# Minibinder interactions with a helix and strand of MoaC

The target was bacterial cyclic pyranopterin monophosphate synthase MoaC, an enzyme of molybdenum cofactor biosynthesis. The site comprised an exposed helical face and a neighbouring strand.

Target sequence: MTRQEFTHLDGDGRIHMVDISAKEPSHRVARASCLITGVADPQSARDDERGREPTFALSPSDILAARLTGIHAAKRTSDVIPLCHPLALSSVRVDVESHPRGVAVSSEVVTTGRTGVEMEALTACAYAALALVATLGVDDPGVRVEDLTLLRKSGGKSGDWGRESPSVPERNDPRGTDSP

Starting 94-residue minibinder: SSQEVFELSPEDLFAFLKKLAAGVGGLDKDPEIMKKAEEAAKDPKKLKEFFKLLADIAREQGNKGLLYDIIRDLPAAEITQNEKGIIKIVMDVN

Structure prediction before any mutation:
């Protein structure tokens, strides 16, 4: 939501609205996450049952490549999301962790600036996940990226927000597939 | 301030260098490049030289994409090695 302040004082016949609250840079943070599912569960994998589900094993090199992909994609968010303005980012973090339903990917983006970094956090997370999918699911179209969502933001005039009790893999999940 | 830390064995680091080389015009198929990558995975100084080599090649190919951004930033990383041979890469991620 944009607040606008009327600042035009000249006789040009043009009214130019400037959001004075946006003139001052502020510290802004956003966090996002997603879950990669459809990968083989090491405990339930039918080894030897040929490629019905790929054997899931993330190496440190796979994780490094994905983290770097996400970090740099955040910096290019305005190149791929046309309505986003270019931003100078103060930091980008991408984490990749094991999860009972697959692989959890999360991001945190920080800037000092006039706009939030929610889209940068989502972009970092999404591209890191796609880099992992390229590794994990090249032979298995069942691999999915689920629940790409904003977890938290802070700073700016719109105030802070945090997703209550986030549970990426289980939020709104159809019941009856993995139940006992 | 904001730094990312990566720690890899020589084997995992070599696998990573192979991924980078593949993205730079299929250099993972070049035996001389792969020999340099293998040596780089065991030696922090050679690792920085290898990152610079890939960055130079990517730039000469006109690569302006995400892969080039990644490779361009790696030479500035702080790279050390412990007594077990684990390579630690520390990057500013601004």

All structures and binding outcomes were computed, and none was checked by experiment.

In the starting model, binder Phe6, Leu8 and Phe16 covered a hydrophobic patch around target Leu64 and Leu68. Binder helix 4 lay against target His72, Lys75 and Arg76, and both binder termini reached the target strand near Ser91. A script chose the mutations, all in the binder, and each design was built on and compared with the best one so far, called the template.

## Contacts along the target helix and strand

Design 1 carried F16I/G65E/L66N/V93F. On the target, the original Phe16 touched Ser61, Leu64, Ala65 and Leu68, Gly65 grazed Arg76, Leu66 met His72 and Ala73, and Val93 met Ile71 and Ser91. The variant's affinity was estimated to be far lower than the template's. No reliable binding arrangement emerged, possibly because three nonpolar contacts were altered at once.

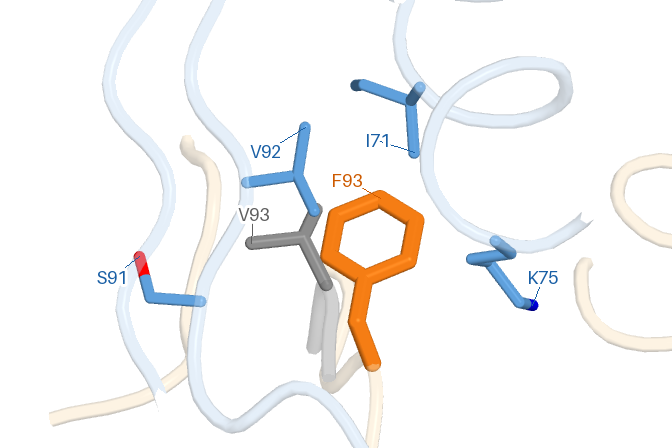
V93F beside target Ile71, Lys75, Ser91 and Val92, with the old side chain gray, the new one orange and target residues blue. Only one of the repeated predictions is pictured each time, with dashes for its possible hydrogen bonds; a bond that most other predictions lack is treated as absent in the text.

Design 2 introduced V5D/K19T/V93N. Binder Val5 had skimmed target Arg67, Lys19 had touched target Ser61 and formed a salt bridge with Asp62, and Val93 had rested on the target's Ile71 and Ser91. The net effect was to reduce predicted binding. Asp5 remained marginal, Thr19 made no lasting contact, and Asn93 hydrogen-bonded to the backbone of target Val92. That bond probably did not offset the lost charge pair and nonpolar packing.

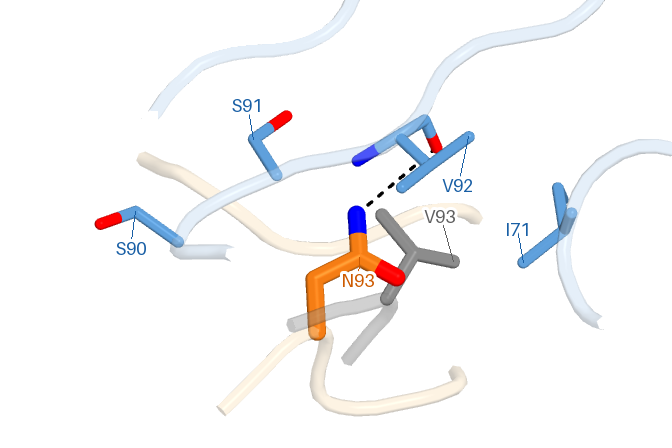
V93N with target Ile71, Ser90, Ser91 and Val92.

Design 3 combined S2D/F6Y/A15I/F16L. Binder Ser2 had hydrogen-bonded to target Ser91, Ala15 had brushed target Ser61, and the two phenylalanines had shared target Leu64 and Leu68. The predicted consequence was greatly weakened binding. The complex could not be modelled with confidence. Changing both aromatic residues may have spoiled the fit over the leucines, although neither change was isolated.

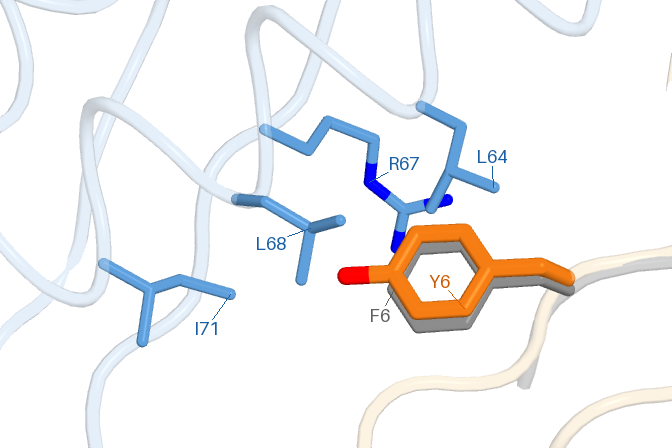
F6Y with target Leu64, Arg67, Leu68 and Ile71.

## Binder helix 4 and the surrounding interface

Design 4 carried L13M/A55H/L66I. Of the replaced residues, only Leu66 touched the target consistently, at His72 and Ala73. The overall result was improved predicted binding, and this design became the template. Ile66 contacted target Thr69, Ala73 and Tyr127, while Met13 and His55 stayed out of the interface. Binder Phe16 lost its contact with target Ser61, and binder Met91 loosened from target Leu68. The branched isoleucine may have fitted this surface better, but the other mutations could also have contributed.

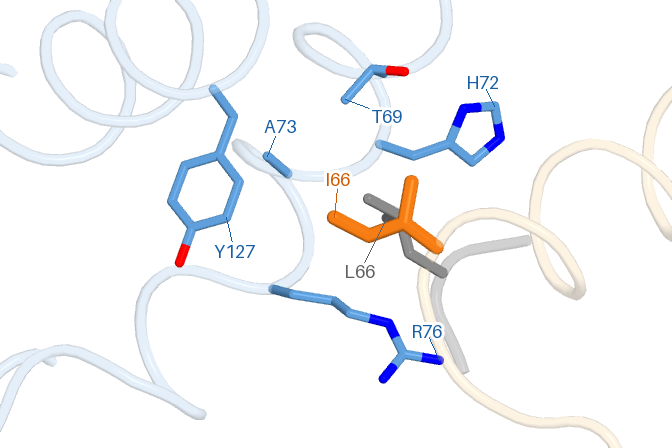
L66I with target Thr69, His72, Ala73, Arg76 and Tyr127.

Design 5 introduced S1H/F16R/D73P/M91A. Binder Phe16 had covered target Leu64, Ala65 and Leu68, and Asp73 had hydrogen-bonded to target His72. Ser1 and Met91 lay at the margins of target Ser90 and Leu68, respectively. Estimated affinity fell far below that of the template, and the binder's placement was uncertain. Arginine would bring charge onto a hydrophobic patch, and proline could distort helix 4 while removing a hydrogen bond.

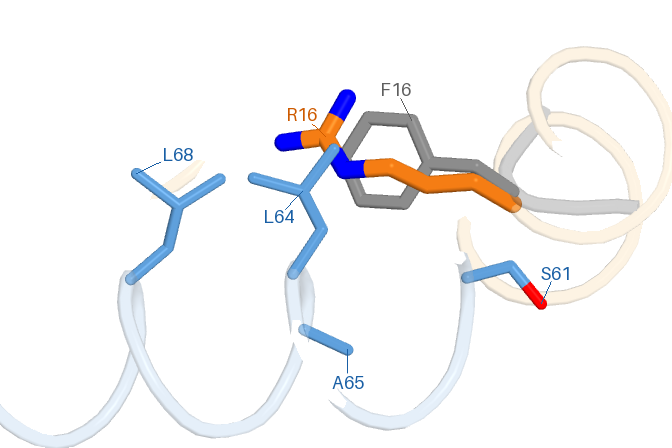
F16R, overlaid on the earlier design's pose, with target Ser61, Leu64, Ala65 and Leu68.

Design 6 combined F6D/I66V/D69T/V93L. On the target, binder Phe6 had contacted Leu64, Arg67 and Leu68, Ile66 had contacted Thr69, Ala73 and Tyr127, and Val93 had contacted Ser91 and Val92. Binder Asp69 had lain against target His72 and paired with Arg76. These mutations sharply reduced predicted binding and left no dependable model of the complex. Removing both an aromatic ring and a salt bridge was a plausible cause.

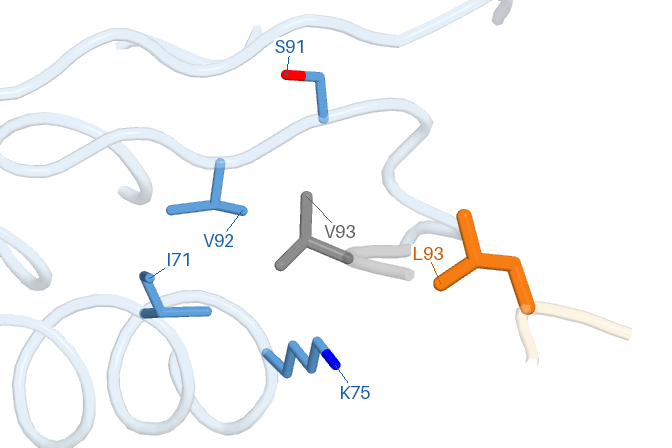
V93L, overlaid on the earlier design's pose, with target Ile71, Lys75, Ser91 and Val92.

Design 7 carried I66Y/D73H, altering the helix 4 residues that met target Thr69, Ala73 and Tyr127 and hydrogen-bonded to target His72. The modelled consequence was much weaker binding, with no well-defined docking. Tyrosine may have been too bulky for the isoleucine's space, and histidine removed a negative charge from a basic part of the site.

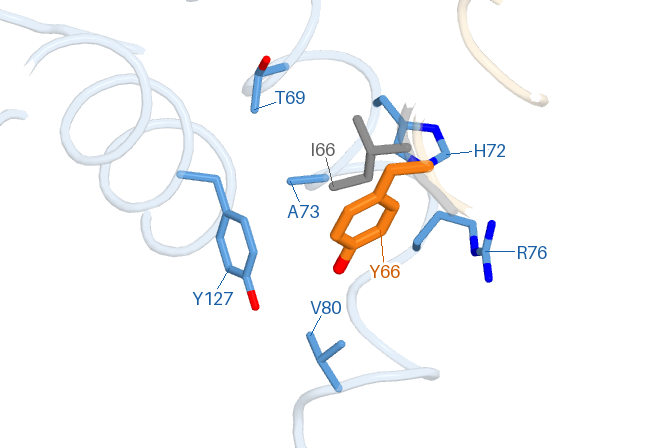
I66Y with target Thr69, His72, Ala73, Arg76, Val80 and Tyr127.

Design 8 introduced D12L/A15Q/I66Y/N94Q. Binder Asp12 had touched target Pro60, Ala15 had grazed target Ser61, and Asn94 had made a backbone hydrogen bond with target Lys75. Ile66 had the same partners as before. Overall, predicted binding was far poorer, and the orientation was again unresolved. The recurrence of Tyr66 supported a steric explanation without establishing it.

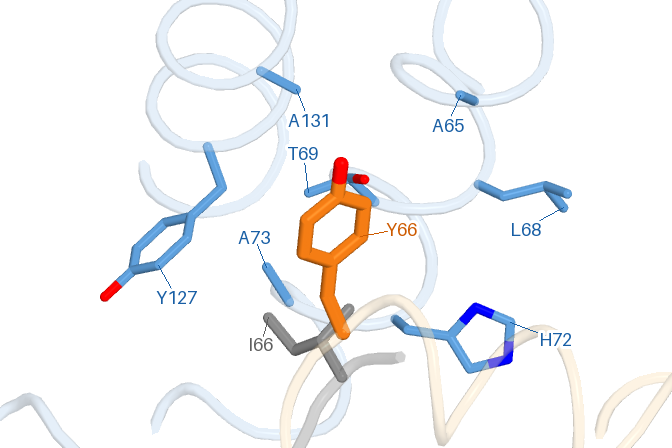
I66Y, overlaid on the earlier design's pose, with target Ala65, Leu68, Thr69, His72, Ala73, Tyr127 and Ala131.

## The leucine patch and its rim

Design 9 combined F16Y/K19E/I66V. The original residues had respectively covered the target's leucine patch, paired with target Asp62, and reached target Thr69, Ala73 and Tyr127. Affinity was estimated to be lower than the template's. On the target, Tyr16 kept Leu64 and Ala65 but lost Leu68, Glu19 only brushed Ala65, and Val66 touched Thr69 and His72. The charge reversal removed the salt bridge, and reduced nonpolar coverage probably added to the cost.

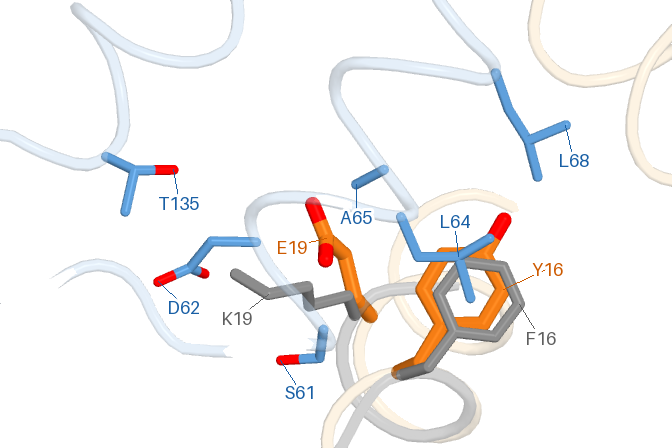
F16Y/K19E with target Ser61, Asp62, Leu64, Ala65, Leu68 and Thr135.

Design 10 carried S2N/F6Y/L8A/F16T. Binder Ser2 had touched target Ser91 and shared a backbone hydrogen bond with Ser90, while binder Phe6, Leu8 and Phe16 had all converged on target Leu64. The effect was a steep reduction in predicted binding, and no credible complex was obtained. The small alanine and threonine side chains probably left much of the patch uncovered.

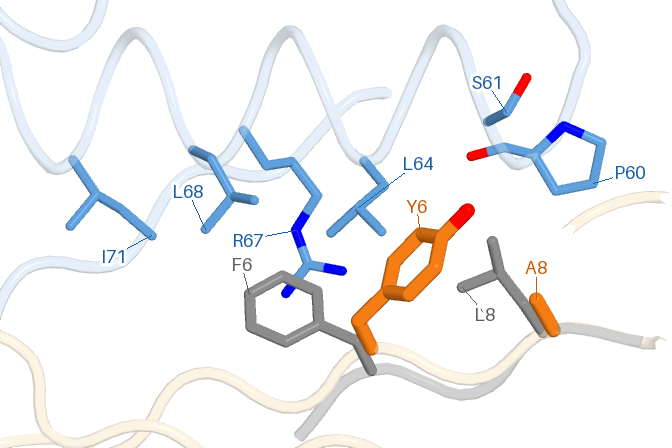
F6Y/L8A, overlaid on the earlier design's pose, with target Pro60, Ser61, Leu64, Arg67, Leu68 and Ile71.

Design 11 introduced F16A/K19I/N94K. These positions had supplied the ring over target Leu64, Ala65 and Leu68, the salt bridge to target Asp62, and a backbone hydrogen bond with target Lys75. The expected consequence was severely weakened binding. The binder could not be placed reliably, perhaps because helix 1 had lost both its main hydrophobic contact and its charge pair.

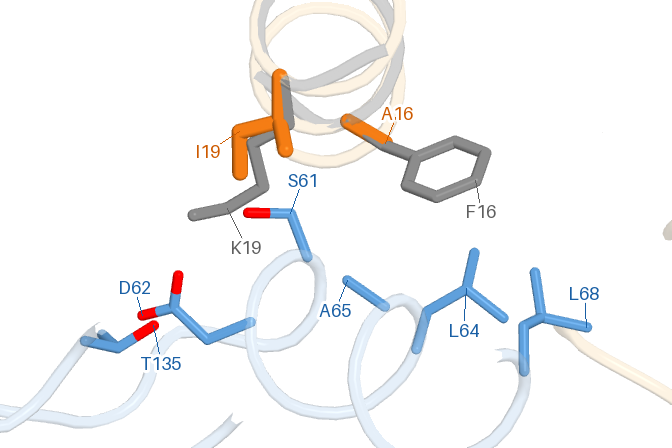
K19I/F16A, overlaid on the earlier design's pose, with target Ser61, Asp62, Leu64, Ala65, Leu68 and Thr135.

Design 12 combined F6Q/D12T/V93A. On the target, binder Phe6 had met Leu64, Arg67 and Leu68, Asp12 had met Pro60, and Val93 had met Ser91 and Val92. On balance, computed binding was much poorer. Gln6 merely grazed target Arg67, Thr12 touched target Pro60 and Ser61, and Ala93 retained only target Ser91. Binder Glu4 also lost its packing against target Arg93. Withdrawal of position 6 from the leucines was the likeliest explanation.

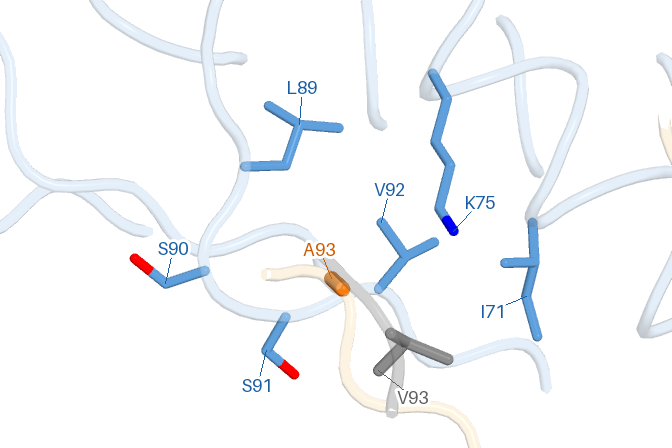
V93A with target Ile71, Lys75, Leu89, Ser90, Ser91 and Val92.

## The binder strands and their neighbours

Design 13 carried V5T/A77S/K88R/D92K. Binder Val5 had skimmed target Arg67, and the other three residues had no persistent target partner. The variant's estimated affinity was higher than the template's, and it became the new template. The mutated residues gained no contacts, but binder Glu4, Leu8 and Met91 now rested against target Ile71, Pro60 and Leu68, respectively. The benefit may have been indirect, and the contacts did not reveal which mutation was responsible.

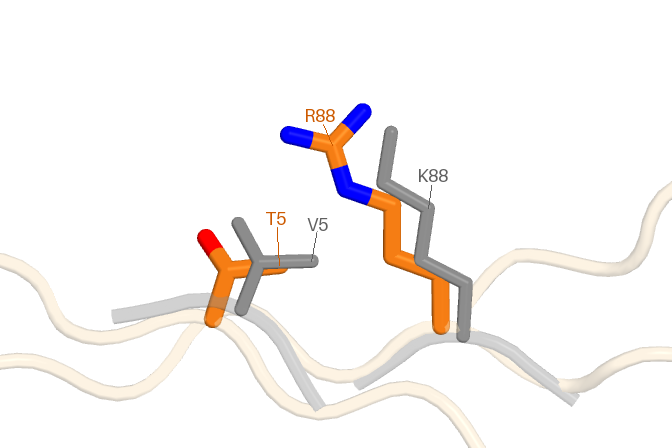
V5T/K88R, with no target residue near enough to be drawn.

Design 14 introduced F6Y/I66V/I70M/N94E. Binder Phe6 and Ile70 had shared target Leu68, with Ile70 also touching His72. Ile66 had reached target Thr69, Ala73 and Tyr127, and Asn94 had grazed target Lys75. These changes greatly reduced predicted binding. Tyr6 lost target Leu68, and Val66 and Glu94 made only glancing contacts. Met70 added target Thr69, and binder Lys64 gained a backbone hydrogen bond with target Arg76. These gains apparently did not compensate for looser packing at positions 6 and 66.

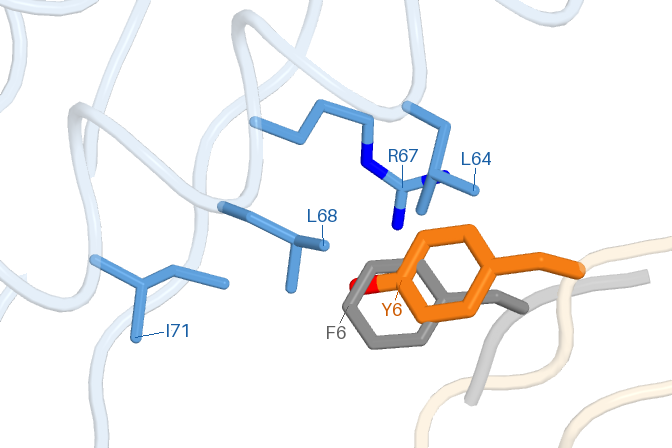
F6Y with target Leu64, Arg67, Leu68 and Ile71.

## Around target Arg76

Design 15 combined G65D/P75A. Binder Gly65 had lightly touched target Arg76, and Pro75, in helix 4, had no stable target contact. The predicted consequence was strengthened binding, and both mutations entered the template. Asp65 and binder Lys64 each made a backbone hydrogen bond with target Arg76, while Ala75 stayed clear of the target. Binder Leu8 exchanged target Pro60 for Pro180, and binder Asn94 met target Ser90. Binder Glu4 and Ile66 lost target Ile71 and Thr69, respectively. An acidic loop may have suited the nearby arginine, and replacing proline may have steadied the helix, but the two effects were not separated.

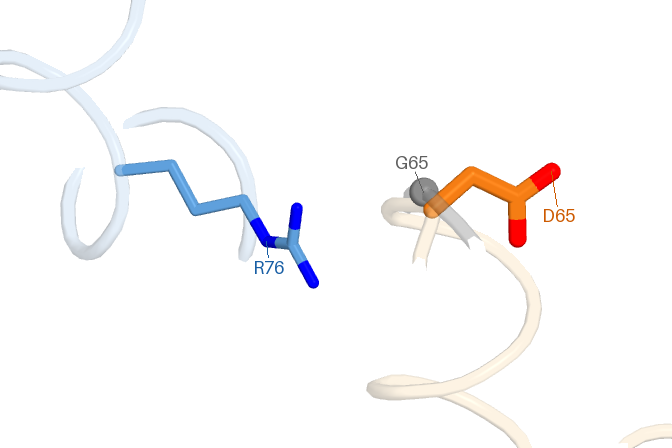
G65D with target Arg76.

Design 16 carried Q3N/I66K/D69N/K92Y. Binder Ile66 had lain against target Ala73 and Arg76, and Asp69 had touched target His72 and paired with Arg76. Lys92 had brushed target Lys75, and Gln3 had no regular partner. The net result was far poorer predicted binding. Asn3, Lys66 and Tyr92 made no lasting contacts, and Asn69 only skimmed target His72. Binder Lys64 lost its bond to target Arg76, amid mixed gains and losses near the binder's N-terminus and helix 1. Adding positive charge and removing negative charge beside an arginine probably loosened this end.

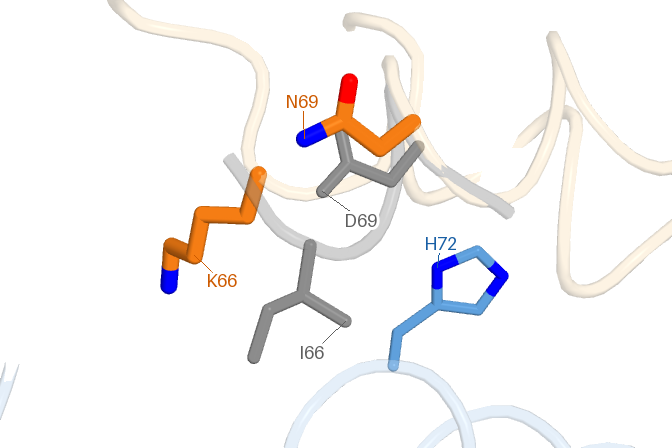
I66K/D69N with target His72, the old binder overlaid on the new pose.

Design 17 introduced T5M/F16K/K64Q/V93R. On the target, binder Thr5 had grazed Arg67, Phe16 had covered Leu64, Ala65 and Leu68, Lys64 had made a backbone hydrogen bond with Arg76, and Val93 had met Ile71 and Ser91. Affinity was estimated to be far below the template's, and no trustworthy arrangement was found. Two hydrophobic contact residues had become charged, which likely suited neither surface.

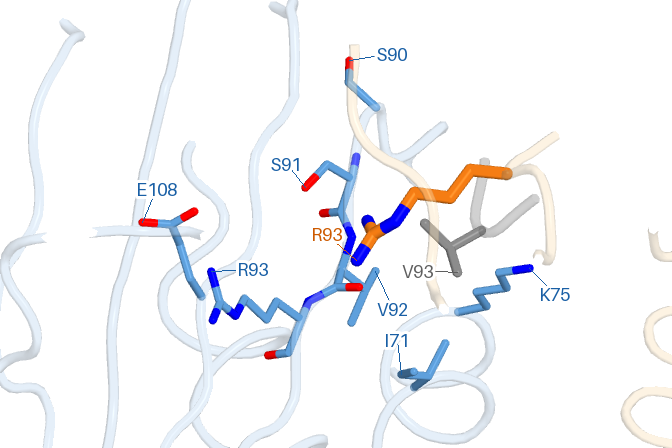
V93R, overlaid on the earlier design's pose, with target Ile71, Lys75, Ser90, Ser91, Val92, Arg93 and Glu108.

## Requirements of the MoaC site

Design 15 was the best overall, with a confidently modelled interface and far stronger predicted binding than the starting minibinder. It carried V5T/L13M/A55H/G65D/L66I/P75A/A77S/K88R/D92K.

Its sequence: SSQETFELSPEDMFAFLKKLAAGVGGLDKDPEIMKKAEEAAKDPKKLKEFFKLLHDIAREQGNKDILYDIIRDLAASEITQNEKGIIRIVMKVN

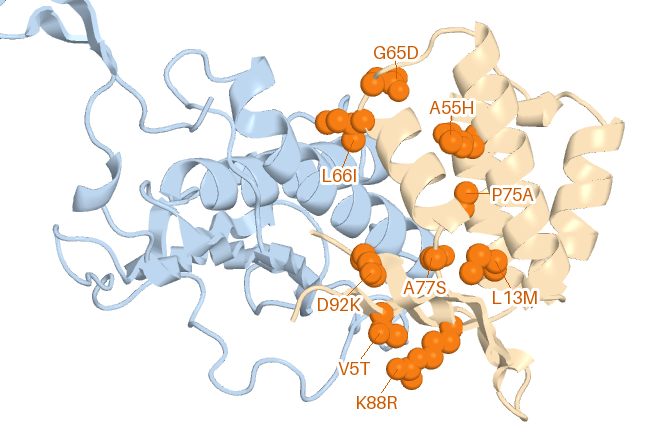
The final complex, with the target pale blue, the binder pale orange and side chains that differ from the start shown as orange spheres.

Because mutations were always made in groups, preferences at single positions remained inferences. The predictions favored a hydrophobic centre, with binder Phe6 and Phe16 over target Leu64 and Leu68, supported by binder Leu8, Ile70 and Met91. Every design that replaced either phenylalanine fared worse, even with tyrosine. Medium-sized branched side chains were favored on the flanks, with binder Ile66 against target Ala73 and Val93 against target Ile71 and Ser91.

Around this centre, the predictions favored complementary charge. Binder Lys19 paired with target Asp62, and binder Glu4, Asp69 and Asp73 paired with target Arg67, Arg76 and Lys75, respectively. Both aspartates also engaged target His72, and the binder loop at Lys64 and Asp65 added backbone hydrogen bonds with target Arg76.

The predictions argued against small or polar residues over the leucine patch, against shrinking, enlarging or charging binder Ile66 or Val93, and against breaking the salt bridges. The favorable designs kept the central contact residues and mostly changed positions at or beyond the edge of the interface.